Changing a nanobody against a non-heme iron oxygenase ferredoxin subunit

The target, a non-heme iron oxygenase ferredoxin subunit from a Betaproteobacteria bacterium: MNETLLTICRTDEVPVGGVIKAETNGLVVAVFNLGGRFFVTDDHCTHGPGSLSEGFVDGDEIECDFHNGRFHIPTGAVAGPPCTIPLPTYAVKIIEDQVCIDPTPRIVA

The starting nanobody (both chains are numbered sequentially): QVQLVESGGGLVQAGGSLRLSCAASGSIESVKRAGWYRQAPGKQRELVAAIWRRGRILYADSVKGRFTLSRDNAKNTVYLQMNSLKPEDTAVYYCNVLDGRPYWGQGTQVTVSS

Every structure and effect on binding here comes from computer prediction, and none is measured.

1. Q: Quick check on the binder change Trp52Ala: predicted gain, loss, or wash? A: A large loss. In the starting design, this CDR2 tryptophan lies against the target's Gly55 and Phe56 and hydrogen-bonds to the backbone of target Glu54 and Gly55. Alanine has neither the broad ring nor its hydrogen-bond donor, and the variant cannot be placed reliably. This version of the binder seems to depend on the ring.

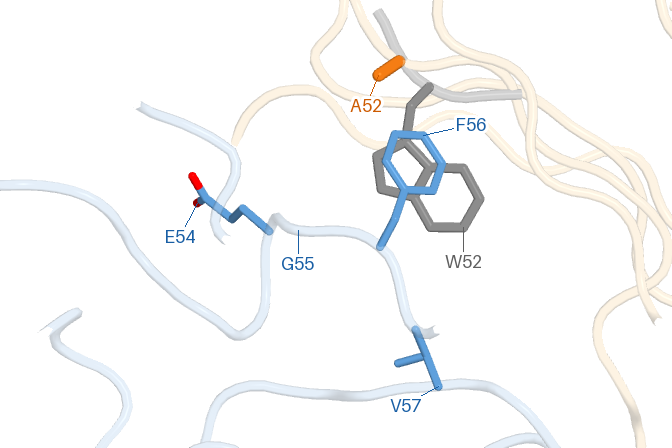
Trp52Ala beside target Glu54, Gly55 and Phe56, with the old side chain gray, the new one orange and target residues blue. Dashes in these pictures mark polar contacts in a single prediction; the text counts only contacts that most of the models share.

2. Q: Could you say whether Leu98Ile is predicted to be favourable for binding? A: No, it is strongly unfavourable. The binder's Leu98, in CDR3, rests against target Glu54, whereas isoleucine leaves the binding arrangement uncertain. The two are equally large and similarly hydrophobic, but isoleucine branches closer to the backbone, so shape probably matters here.

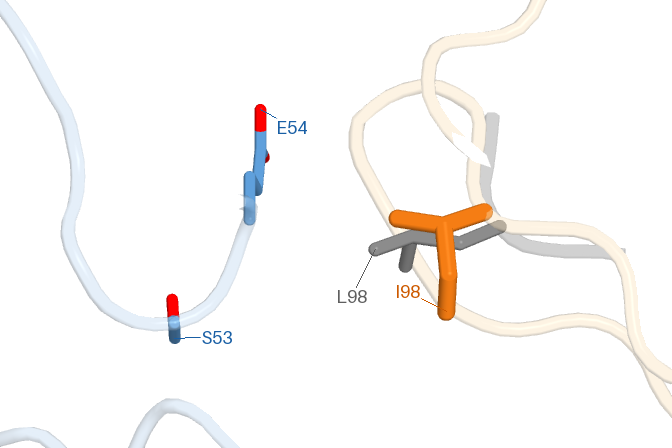
Leu98Ile near target Ser53 and Glu54.

3. Q: Does the Trp52Val variant show enhanced predicted affinity over the running best? A: No, greatly diminished. Valine offers more hydrophobic surface than alanine, but it cannot copy the tryptophan's backbone hydrogen bonds or its flat cover over target Gly55 and Phe56. No dependable complex emerges, which suggests that a little extra bulk is insufficient in this design.

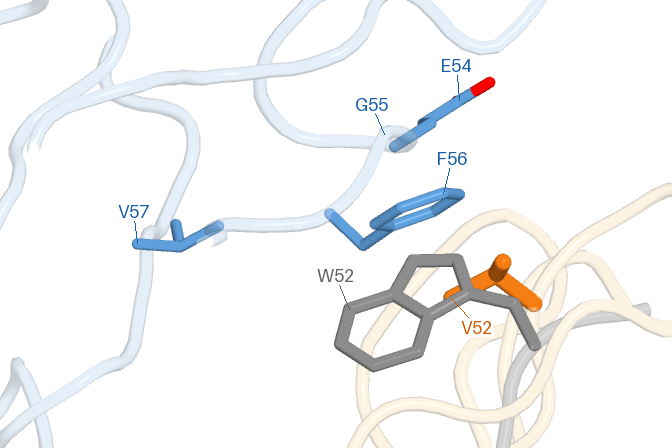
Trp52Val beside target Glu54, Gly55 and Phe56.

4. Q: Imagine a binder that differs from the running best only by Trp52Ala and Arg56His. How would its predicted affinity compare? A: Far lower. The binder's Arg56, in CDR2, leans on target Phe56 and forms a salt bridge with target Glu63, despite the like charge of target Arg70 nearby. Histidine is shorter and mostly uncharged. The variant has no trustworthy placement, but Trp52Ala alone already has that effect, so histidine's share is unknown.

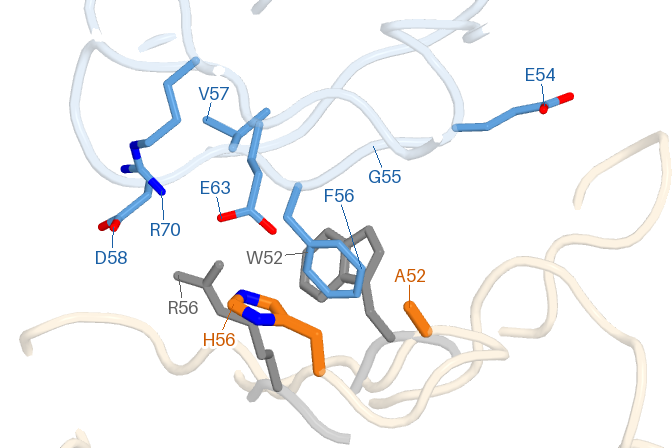
Arg56His and Trp52Ala near target Gly55, Phe56, Glu63 and Arg70.

5. Q: Arg56Leu together with Ile57Leu: predicted gain, loss, or wash? A: A large loss, with the docking left unresolved. Leucine at binder position 56 could suit the ring of target Phe56 but cannot pair with target Glu63. Its CDR2 neighbour Ile57 only grazes that ring in the running best. Losing the salt bridge is a plausible cause, although this trial cannot separate the changes.

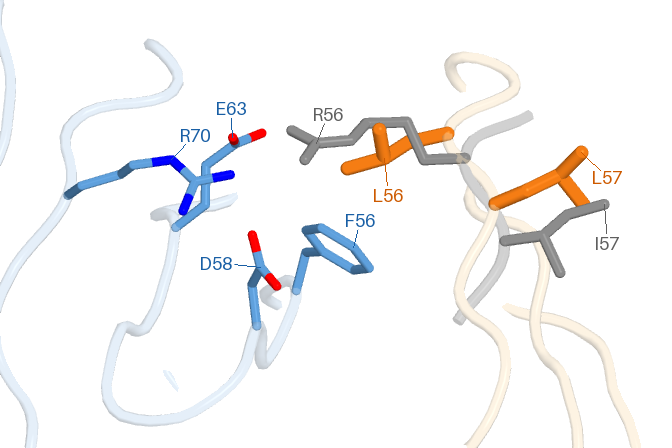
Arg56Leu and Ile57Leu near target Phe56, Glu63 and Arg70.

6. Q: Is Lys32Asn predicted to be a favourable change for binding the target? A: No, unfavourable. The binder's Lys32, in CDR1, lies along target Glu54 and makes salt bridges with it and target Asp65. With short, neutral asparagine, the model finds no convincing arrangement. This acidic patch probably prefers a long side chain with a positive tip.

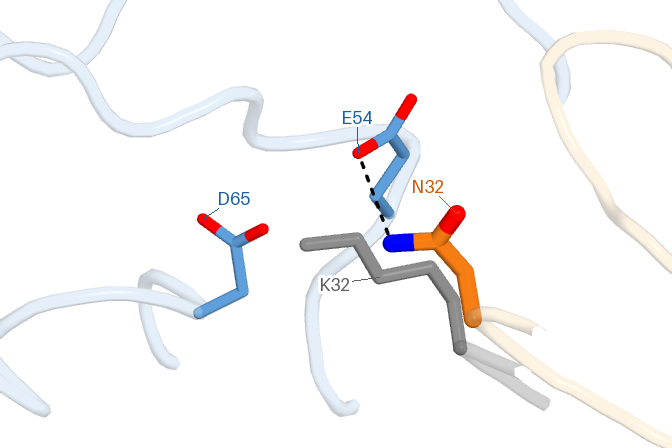
Lys32Asn facing target Glu54 and Asp65.

7. Q: Does combining Trp52Leu and Leu58Val enhance predicted affinity over the running best? A: No, it falls sharply. The binder's Trp52 and Leu58, both in CDR2, sit against target Phe56. Both become smaller, the tryptophan's hydrogen-bond donor disappears, and the binder's position becomes uncertain. Reduced cover of that ring may be responsible, but neither change is tested alone.

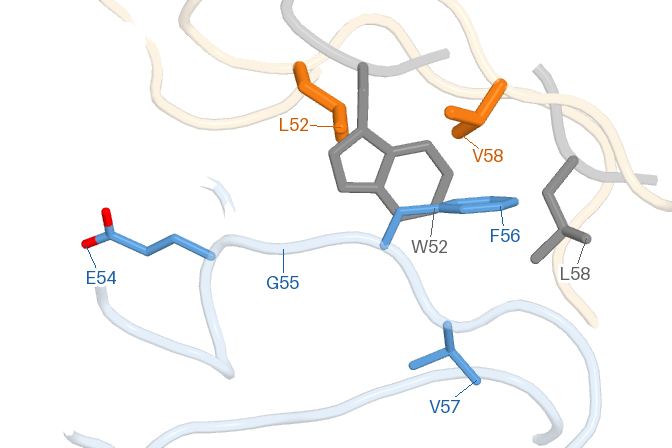
Trp52Leu and Leu58Val beside target Gly55, Phe56 and Val57.

8. Q: Suppose the only difference from the running best is Pro102Gln. How would predicted affinity compare? A: It would be higher. The CDR3 proline has no lasting contact with the target, while glutamine brushes target Val19 and Ile20. So light a touch hardly explains the gain, and releasing proline's constraint on the loop may contribute. Gln102 is carried forward in the running best.

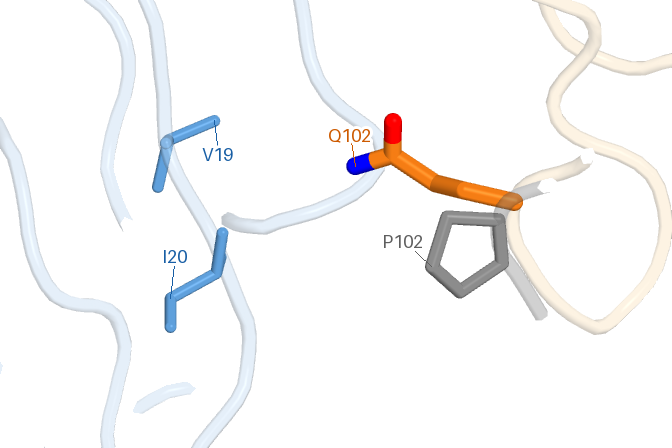
Pro102Gln near target Val19 and Ile20.

9. Q: Quick check on Lys32Arg with Arg56Asn: predicted gain, loss, or wash? A: A large loss. Arginine preserves the charge that binder Lys32 presents to target Glu54 and Asp65, though with a bulkier tip. Asparagine removes the charge that binder Arg56 offers target Glu63. No reliable complex results, and either change could be responsible.

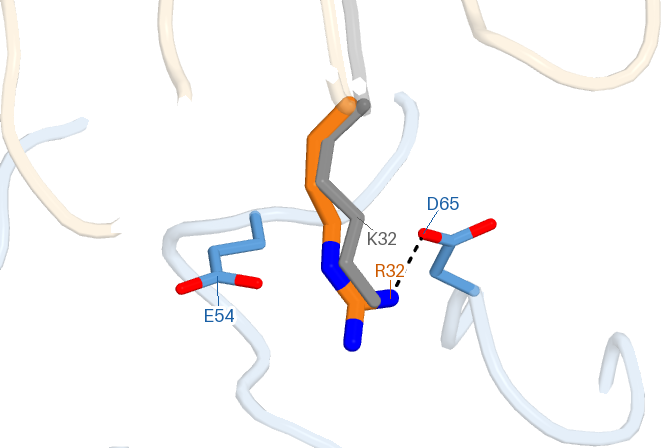
Lys32Arg facing target Glu54 and Asp65.

10. Q: Could you say whether Leu98Glu is expected to favour binding? A: No, it is strongly unfavourable. The change puts a negative charge where the binder's leucine meets target Glu54, and the model cannot settle on a placement. Repulsion is a reasonable inference, but uncharged isoleucine also fares badly, so losing leucine's shape may matter as much.

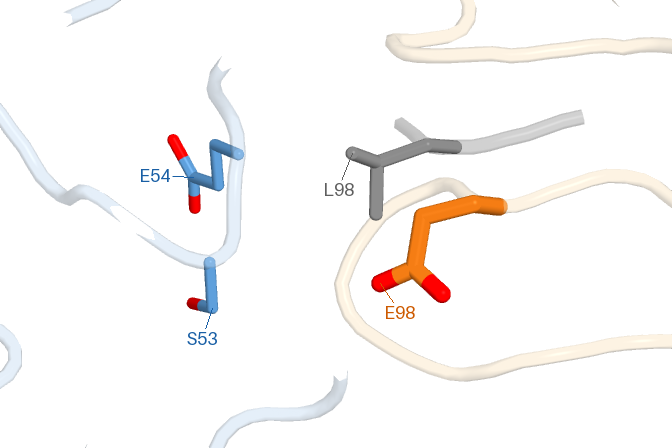
Leu98Glu near target Ser53 and Glu54.

11. Q: Does the variant with Leu58Asn and Arg101Ser show enhanced predicted affinity? A: Yes, enhanced. Binder Asn58 keeps leucine's contact with target Phe56 and adds a hydrogen bond to the backbone of target Val57. Binder Arg53 also gains one to the backbone of target Asp65. Position 101, in CDR3, makes no consistent contact before or after. The asparagine offers the more visible explanation, but the credit belongs to the pair, and both join the running best.

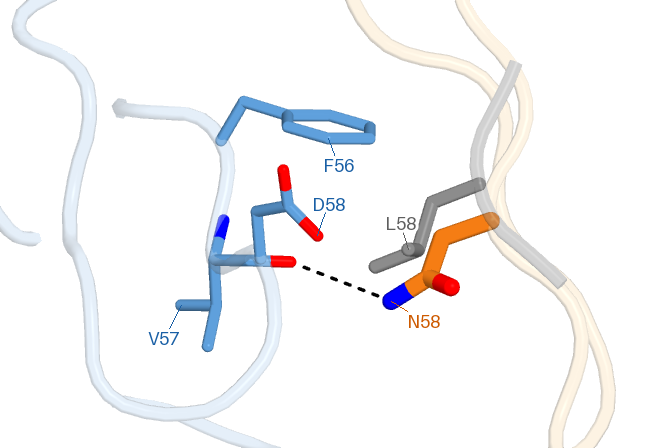
Leu58Asn beside target Phe56, Val57 and Asp58.

12. Q: Imagine changing the running best only by Arg56Phe. How would predicted affinity compare? A: Far lower. The binder's new ring still meets target Phe56, but the salt bridge to target Glu63 is gone. Binder Arg33, Trp52 and Arg54 also lose backbone hydrogen bonds to target Ser53, Gly55 and Asp65, respectively, although Arg54 now rests against target Asn68. Arginine's pairing with Glu63 apparently outweighs any repulsion from target Arg70 and may steady the surrounding contacts.

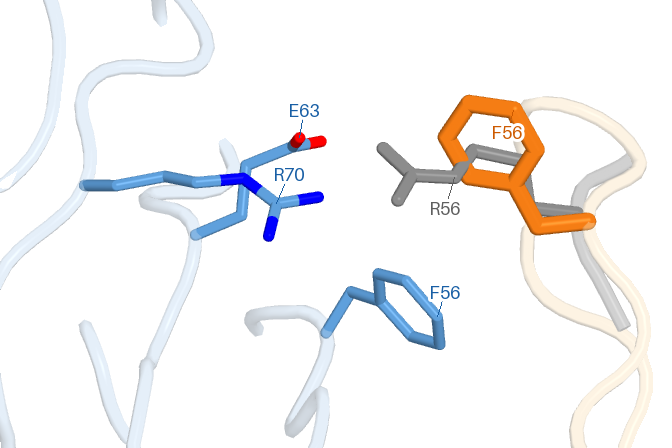
Arg56Phe among target Phe56, Glu63 and Arg70.

13. Q: Arg53Leu: predicted gain, loss, or wash? A: A wash, so the running best stands. This CDR2 arginine hydrogen-bonds to the backbone of target Asp65, whereas leucine makes no persistent contact. The bond seems dispensable, perhaps because binder Arg54 reaches the same target residue.

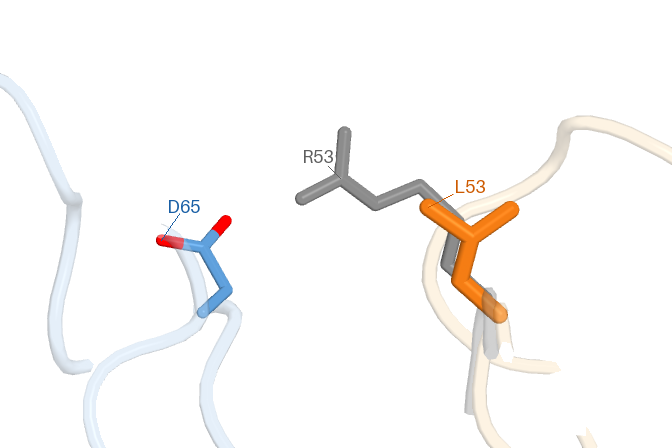
Arg53Leu near target Asp65.

14. Q: Is Leu98His predicted to be favourable for binding the target? A: No, unfavourable. Histidine still lies against target Glu54, and binder Trp52 even gains a hydrogen bond to that residue's backbone and a contact with target Asp65. These contacts do not explain the decline. Alongside isoleucine and glutamate, the result suggests that leucine fits this spot particularly well.

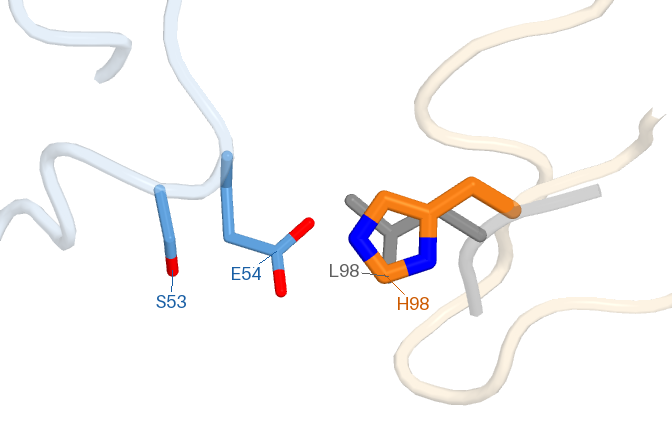
Leu98His near target Ser53 and Glu54.

15. Q: Does Arg53Lys enhance predicted affinity over the running best? A: No, it is comparable, and arginine stays. Lysine keeps the charge but loses the hydrogen bond to the backbone of target Asp65, while binder Trp52 gains one to the backbone of target Glu54. Since leucine does about as well, charge at binder position 53 seems to matter little.

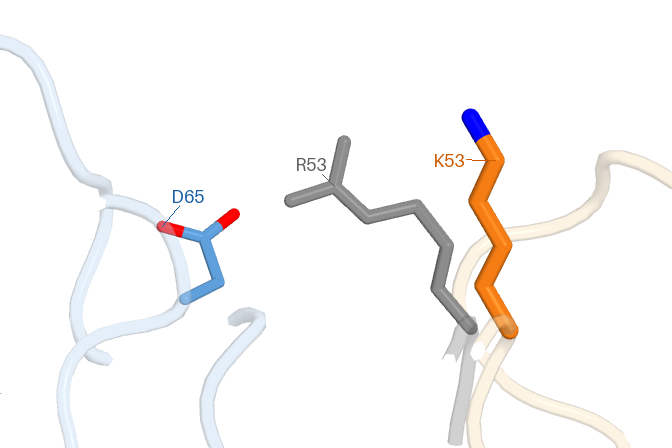
Arg53Lys near target Asp65.

16. Q: Picture the running best with Arg33Leu and Arg54Tyr. How would predicted affinity compare? A: Much lower. Binder Arg33, in CDR1, hydrogen-bonds to the backbone of target Ser53. Binder Arg54, in CDR2, bonds to target Asn68 and the backbone of target Asp65. With both replaced, the docking becomes unreliable. Losing long, positive hydrogen-bond donors beside an acidic surface is a likely cause, though their separate contributions are unknown.

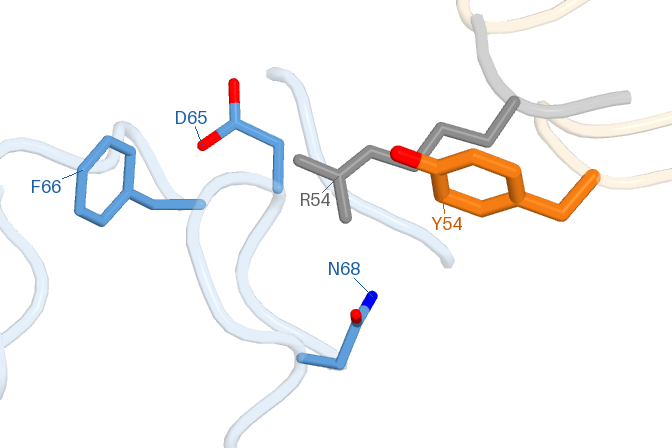
Arg54Tyr near target Asp65, Phe66 and Asn68.

17. Q: Quick check on Trp52Ala in the present running best: predicted gain, loss, or wash? A: A gain, and it is carried forward. Alanine gives up the tryptophan's contacts with target Gly55 and Phe56, but binder Arg33 takes over hydrogen bonding to the Gly55 backbone. The same change causes a large loss in trial 1, before Asn58, Ser101 and Gln102 are present. Those may hold the binder well enough that removing the ring makes useful room for Arg33.

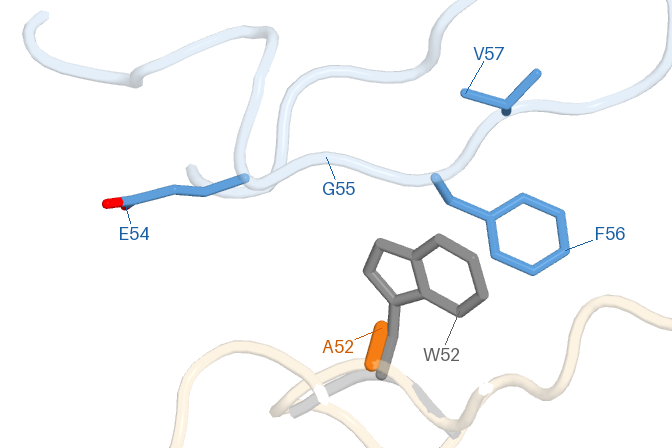
Trp52Ala beside target Glu54, Gly55 and Phe56.

18. Q: Could you say whether Ile57Thr is predicted to favour binding? A: No, it is strongly unfavourable. Like isoleucine, threonine only skims target Phe56. Binder Glu46 and Ala52 gain contacts with target Val16 and Phe56, respectively, while binder Arg54 loses its hydrogen bond to the backbone of target Asp65. The direct contact explains little, so the smaller, more polar side chain may act by shifting CDR2.

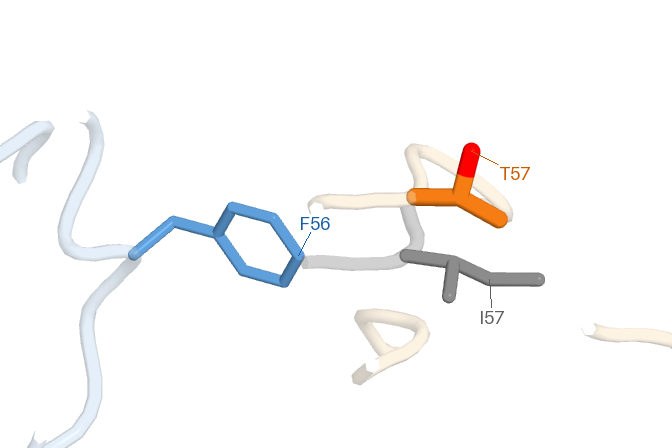
Ile57Thr near target Phe56.

The best design overall comes from trial 17 and carries Trp52Ala, Leu58Asn, Arg101Ser and Pro102Gln. Its predicted binding is far better than that of the starting design, and its modelled interface is moderately confident.

The final sequence: QVQLVESGGGLVQAGGSLRLSCAASGSIESVKRAGWYRQAPGKQRELVAAIARRGRINYADSVKGRFTLSRDNAKNTVYLQMNSLKPEDTAVYYCNVLDGSQYWGQGTQVTVSS

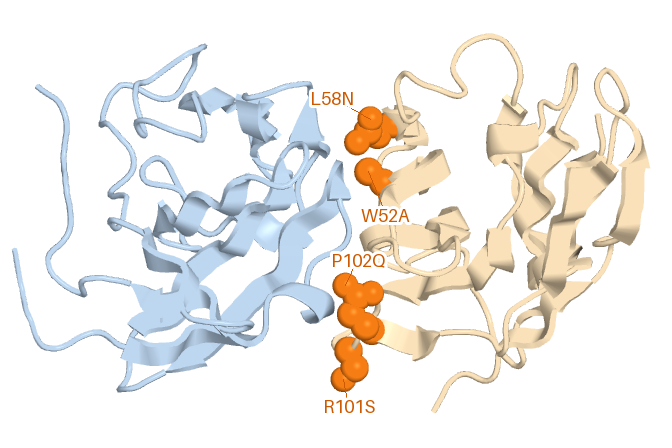
The whole final complex, with the target pale blue, the binder pale orange and side chains that differ from the start as orange spheres.

What does this target want from a binder? The predictions favour long, positive side chains around its acidic surface: binder Lys32 for target Glu54, and binder Arg56 for target Glu63 and the ring of target Phe56. They also favour hydrogen bonds to the target's backbone, from binder Arg33 to Ser53 and Gly55, from binder Arg54 to Asp65 and Phe66, and from binder Asn58 to Val57. In the framework, binder Tyr37, Gln44, Arg45 and Leu47 meet the target's Pro15 to Gly17 stretch, although no trial tests them.

The predictions further favour leucine at binder position 98, isoleucine at 57 and glutamine at 102, while 53 tolerates leucine or lysine. They argue against removing the charge at 32 or 56, replacing Arg33 and Arg54 together, or assuming that a similar side chain can stand in for Leu98. At binder position 52 the preference depends on context: tryptophan is favoured in the starting design, and alanine once Asn58, Ser101 and Gln102 are in place.